Biochemist: The target is the Gll3862 protein from Gloeobacter violaceus.

Target sequence: MQRALWMLLPLALGWGLSGTAAGALTLRVAIGSPSRTKSITVTHPAKLVTRIGKIHELAPGRWFTLDTTHAGTVELSKDAYILVGERWYPGVVEFHPVGDKLLAINLVELETYL

Starting minibinder: DDSFEGEPLSESGLIRLYKNAREAGEKAIRARKSGSKNSSEYKSFLAEFEAYKALIKAAKKDGGSNKEIQKKAKEFLKVLDVLEKLL

Structural biologist: All structures and binding effects here are computed, and none has been tested experimentally.

Biochemist: Should Y52W/G64D be considered a gain-of-binding mutant?

Structural biologist: Yes, a large predicted gain over the start makes it the current lead. The starting binder has no reliably modeled placement, and neither its new Trp52 in helix 2 nor Asp64 in a loop holds a consistent target contact, so contacts don't explain the gain.

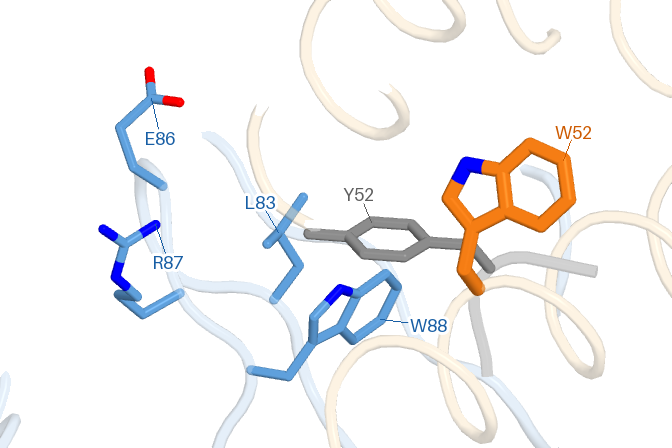
Y52W beside target Leu83, Glu86, Arg87 and Trp88, with the old side chain gray, the new one orange and target residues blue. Each close-up shows one of several predicted models, with close polar atoms joined by dashes; the text follows the consensus of the predictions, so the two can differ.

Biochemist: How does L9P/A54G/A59I compare with the current lead in affinity?

Structural biologist: It is predicted to outperform the lead, and replaces it. Binder Pro9 rests on target Trp63 as leucine did, Gly54 gives up alanine's contact with target Thr43, and Ile59 now grazes target Gly61 and Trp63. Binder Pro8 also meets target Arg62. No single change can take the credit.

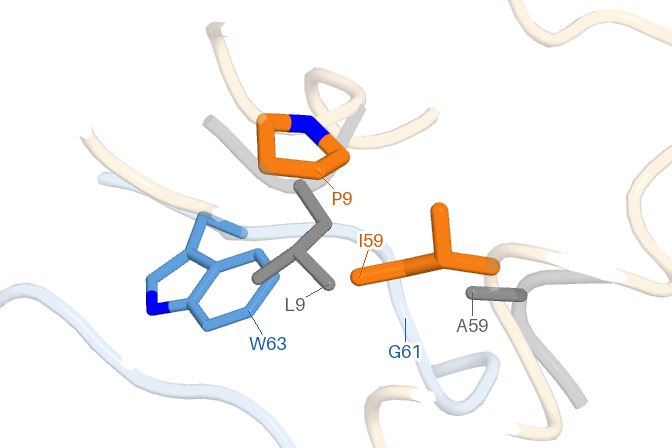
L9P and A59I with target Gly61 and Trp63.

Biochemist: Suppose someone swaps in S44M/A47T. Is that an upgrade for binding?

Structural biologist: Yes, a predicted upgrade, and both changes stay. Binder Thr47 reaches target Tyr81, which alanine did not, while position 44 still has no stable contact. That points to threonine, though it isn't tested alone.

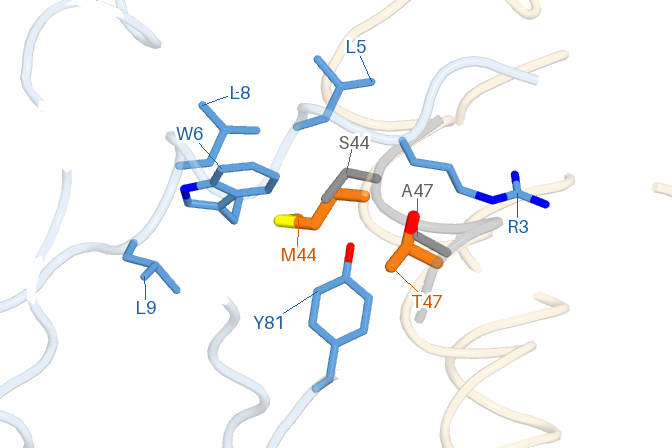
A47T and S44M with target residues including Trp6, Leu9 and Tyr81.

Biochemist: What happens to affinity when E5K is introduced?

Structural biologist: Predicted affinity rises, giving a new lead. Either side chain only brushes target Arg62 and Phe64, but the binder shifts. Its Phe4 and Leu17 meet target Leu58 and Leu83, respectively, and its Arg16 forms a salt bridge with target Glu86. Meanwhile its Pro8 leaves target Arg62, and its Trp52 loses packing it had acquired on target Leu83 and Trp88. The benefit seems indirect.

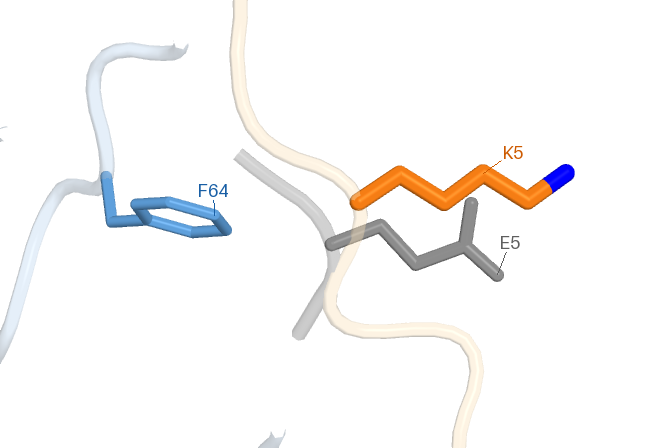
E5K with target Phe64.

Biochemist: Would you label E48M/A58T/D62V a gain, a loss or neutral?

Structural biologist: A large predicted loss. Binder Val62 cannot keep aspartate's salt bridge to target Arg62, a plausible cost. Binder Met48 trades faint contact with target Arg87 and Trp88 for packing on Tyr81, while Thr58 stays on target Pro60. The binder also moves, and its Asn20 loses a hydrogen bond to the target backbone.

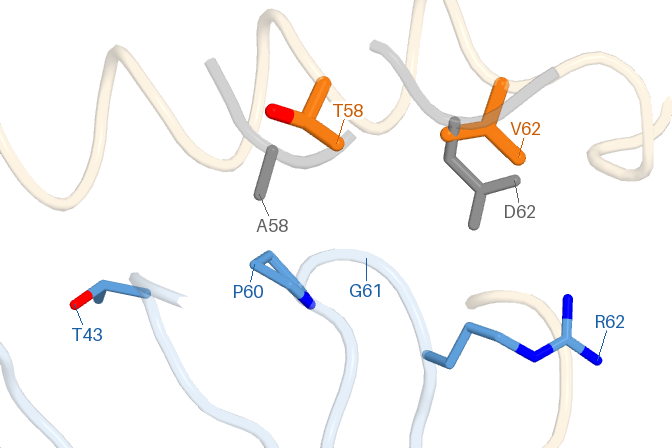
A58T and D62V with target Thr43, Pro60, Gly61 and Arg62.

Biochemist: Does G13E/A51G/L55F count as a gain-of-binding mutant?

Structural biologist: Yes, it gains predicted binding and becomes the current lead. Binder Phe55 keeps leucine's contacts with target Trp63 and Trp88 and adds Thr41 and Gly61. Binder Gly51 eases off target Tyr81 and Trp88, and Glu13 skims target Trp63. Perhaps glycine makes room for a ring that suits the tryptophans. Binder Lys5 and Glu48 also gain hydrogen bonds, although the Arg16 salt bridge goes.

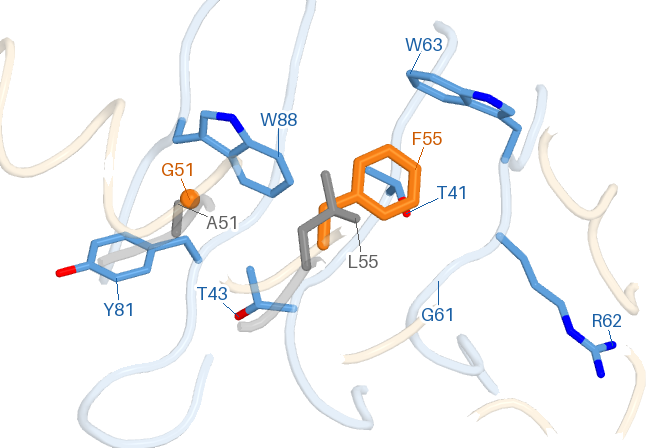
L55F and A51G with target residues including Thr41, Trp63, Tyr81 and Trp88.

Biochemist: How does E13Y/G54P measure up against the current lead?

Structural biologist: It falls far short in predicted affinity. Binder Tyr13 settles against target Trp63 and hydrogen-bonds to the Gly85 backbone, and Pro54 presses on target Thr43. But those new hydrogen bonds from binder Lys5 and Glu48 disappear. Proline lacks the amide hydrogen a helix relies on, so it may distort helix 2.

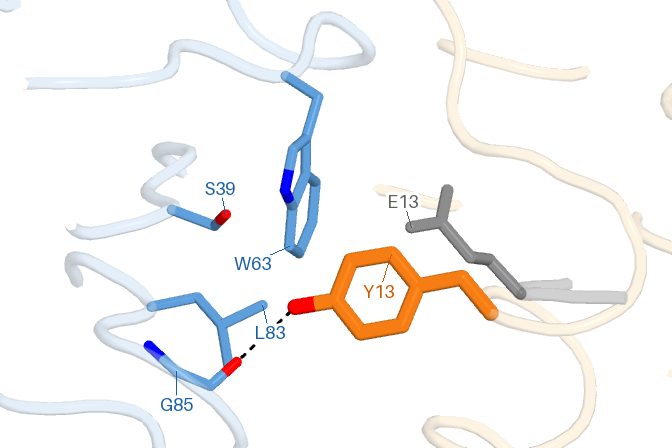
E13Y with target Ser39, Trp63, Leu83 and Gly85, the old binder overlaid on the new pose.

Biochemist: Would swapping in D2V/G6W be an upgrade?

Structural biologist: No, a predicted downgrade. Two binder loop positions that only grazed the target now lie against it, Val2 on target His70 and Trp6 on target Arg62. However, binder Lys5 loses its backbone hydrogen bond to that arginine. The loop may need glycine's flexibility.

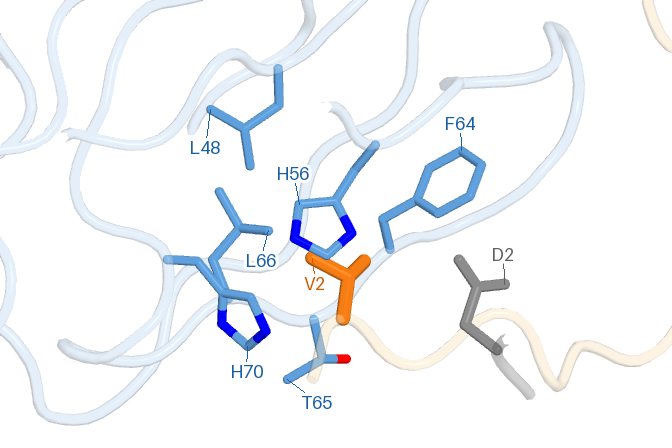
D2V with target residues including His56, Phe64 and His70, the old binder overlaid on the new pose.

Biochemist: What does E48D do to affinity?

Structural biologist: Predicted affinity holds about steady, so the lead keeps Glu48. Both acids hydrogen-bond to the backbone of target Trp88. Aspartate also packs against that residue and turns the contact with target Arg87 into a salt bridge, without evident benefit.

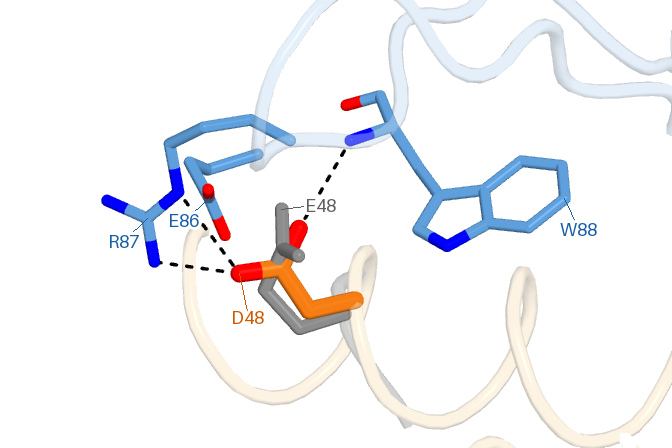
E48D with target Glu86, Arg87 and Trp88.

Biochemist: Is D2A/G6I/K43M a gain, a loss or neutral?

Structural biologist: A large loss in modeled binding. Binder Ile6 lies against target Arg62 and Phe64, while positions 2 and 43 lose their faint contacts. The binder's Lys5 hydrogen bond goes again, as does the one from its Glu50 to target Tyr81. Added packing apparently doesn't compensate.

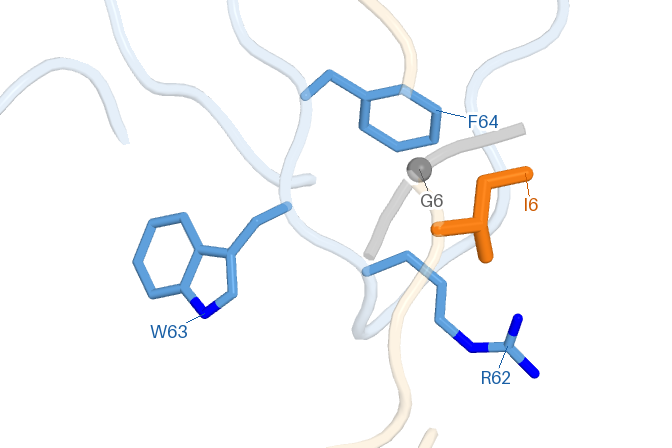
G6I with target Arg62, Trp63 and Phe64.

Biochemist: Should G6D/W52Y/G54Q be considered a gain-of-binding mutant?

Structural biologist: No, it is predicted to lose binding. Binder Asp6 gains a salt bridge to target Arg62, and Gln54 reaches target Thr43 and His44. But the lead's Trp52 is by now back against target Leu83 and Trp88, whereas tyrosine only skims the latter. That may contribute, along with lost hydrogen bonds from binder Lys5 and Glu50.

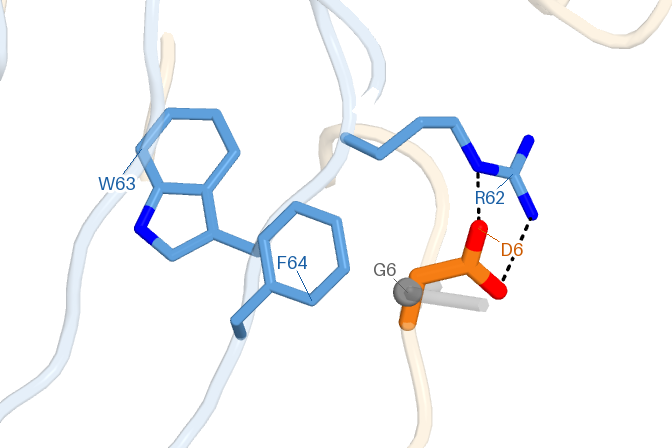
G6D with target Arg62, Trp63 and Phe64.

Biochemist: How does T47F compare with the current lead?

Structural biologist: Its predicted affinity falls far short. Threonine contacts target Tyr81, and phenylalanine adds target Met7, Trp88, Tyr89 and Pro90. Yet neighboring binder Glu48 loses its hold on target Arg87 and the Trp88 backbone. This lone change suggests that a bulky ring here displaces more useful interactions.

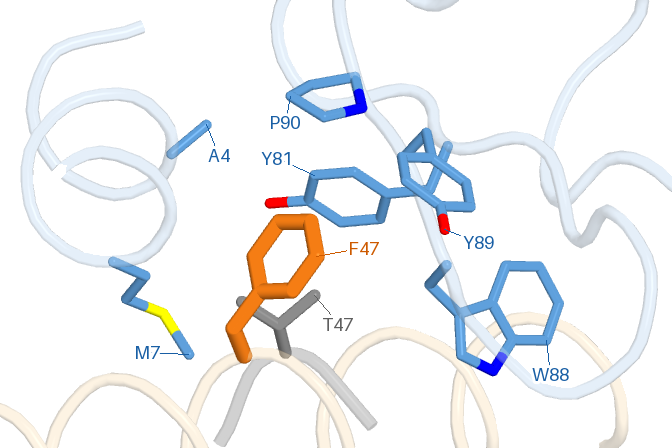
T47F with target residues including Met7, Tyr81, Trp88 and Tyr89.

Biochemist: Suppose D2N/A58E/I59A goes in. Is that an upgrade?

Structural biologist: No, a steep predicted downgrade. Binder Asn2 remains peripheral, Glu58 puts a charge against nonpolar target Pro60, and Ala59 hardly reaches target Gly61, where isoleucine sat snugly. Either helix change could hurt. Binder Trp52 also leaves target Leu83, and the binder's Lys5 and Glu50 hydrogen bonds break.

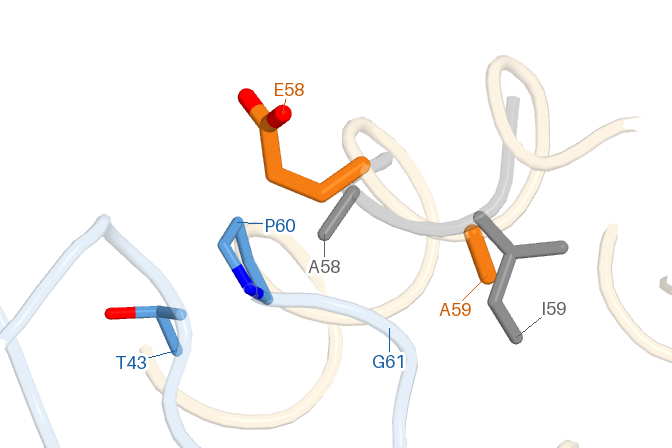
A58E and I59A with target Thr43, Pro60 and Gly61.

Biochemist: What happens to affinity with M44E/W52I?

Structural biologist: Computed affinity falls. Binder Glu44 turns a glancing contact with target Arg87 into a salt bridge, but binder Glu48 loses its contacts there and at target Trp88. Binder Ile52 keeps target Trp88 but misses Leu83, perhaps because spanning both takes tryptophan's broad ring.

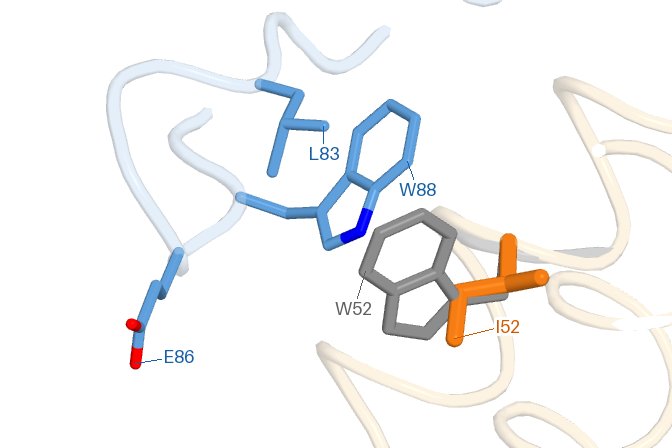
W52I with target Leu83, Glu86 and Trp88.

Biochemist: Gain, loss or neutral for E7D/G54N/I59F?

Structural biologist: A large predicted loss. Binder Asp7 preserves the backbone pairing with target Trp63, Asn54 leans on target Thr43, and Phe59 makes less contact with target Gly61 than isoleucine. The binder's Lys5 and Glu48 hydrogen bonds vanish, so the larger helix residues may disturb the fit.

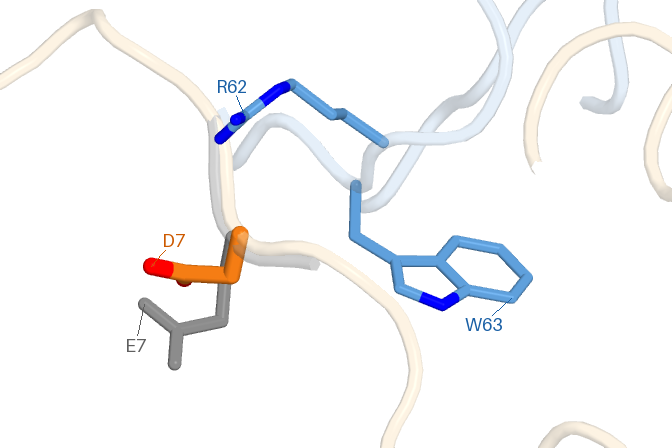
E7D with target Arg62 and Trp63.

Biochemist: Is E7K/E50L a gain-of-binding mutant?

Structural biologist: No, predicted binding is roughly neutral, and the lead stays. Binder position 7 bonds to target Trp63 backbone to backbone, which probably explains why it tolerates charge reversal. Binder Leu50 loses glutamate's hydrogen bond to target Tyr81 but keeps the packing.

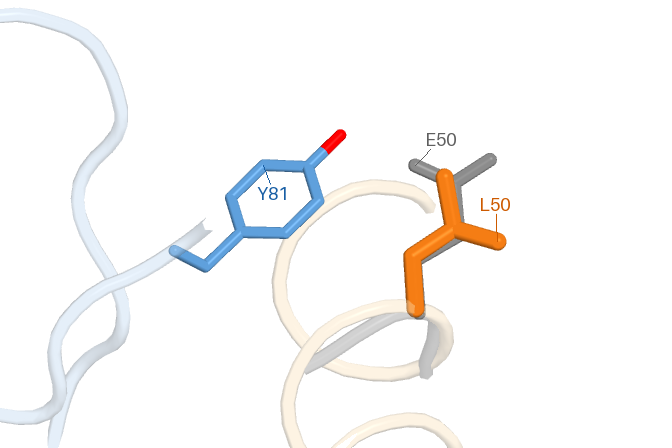
E50L with target Tyr81.

Biochemist: Which design comes out best overall?

Structural biologist: The one carrying E5K/L9P/G13E/S44M/A47T/A51G/Y52W/A54G/L55F/A59I/G64D. It is predicted to bind far better than the start, with a confidently modeled interface.

Final sequence: DDSFKGEPPSESELIRLYKNAREAGEKAIRARKSGSKNSSEYKMFLTEFEGWKGFIKAIKKDGDSNKEIQKKAKEFLKVLDVLEKLL

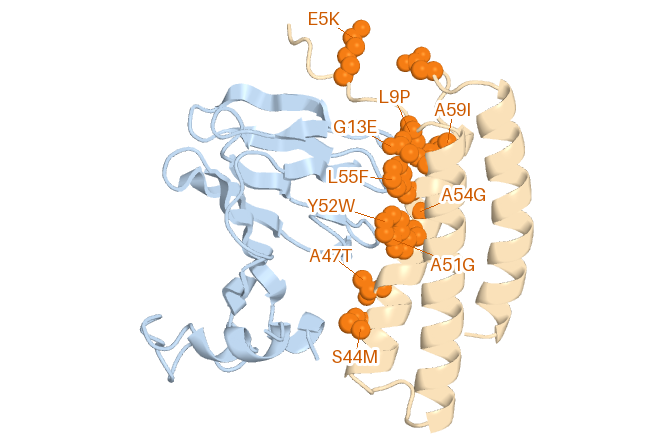
The final complex, with the target pale blue, the binder pale orange and side chains that differ from the start as orange spheres.

Biochemist: So what does this target want from a binder?

Structural biologist: The predictions favor aromatic anchors on largely hydrophobic patches. Binder Phe4 sits against target His56, Leu58, Phe64, Leu66 and His70, Trp52 against target Leu83 and Trp88, and Phe55 against target Trp63 and Trp88. Smaller binder residues fill in, with Thr47 on target Tyr81, Ala58 on target Pro60 and Ile59 on target Gly61.

They also favor acids near the target's arginines: glutamate or aspartate at binder position 48 beside target Arg87, and binder Asp62 and Asp64, which both end up bridging to target Arg62. Backbone hydrogen bonds tie binder positions 5 and 7 to target Arg62 and Trp63, while glutamate or leucine seems acceptable at binder position 50.

The clearest thing to avoid in the binder is a bulky ring at 47. Replacing its Gly6 or Gly54, shrinking Trp52 or removing Asp62 also looks unfavorable, though that evidence comes from combined changes. In these models, extra contact often fails to pay when existing hydrogen bonds are lost.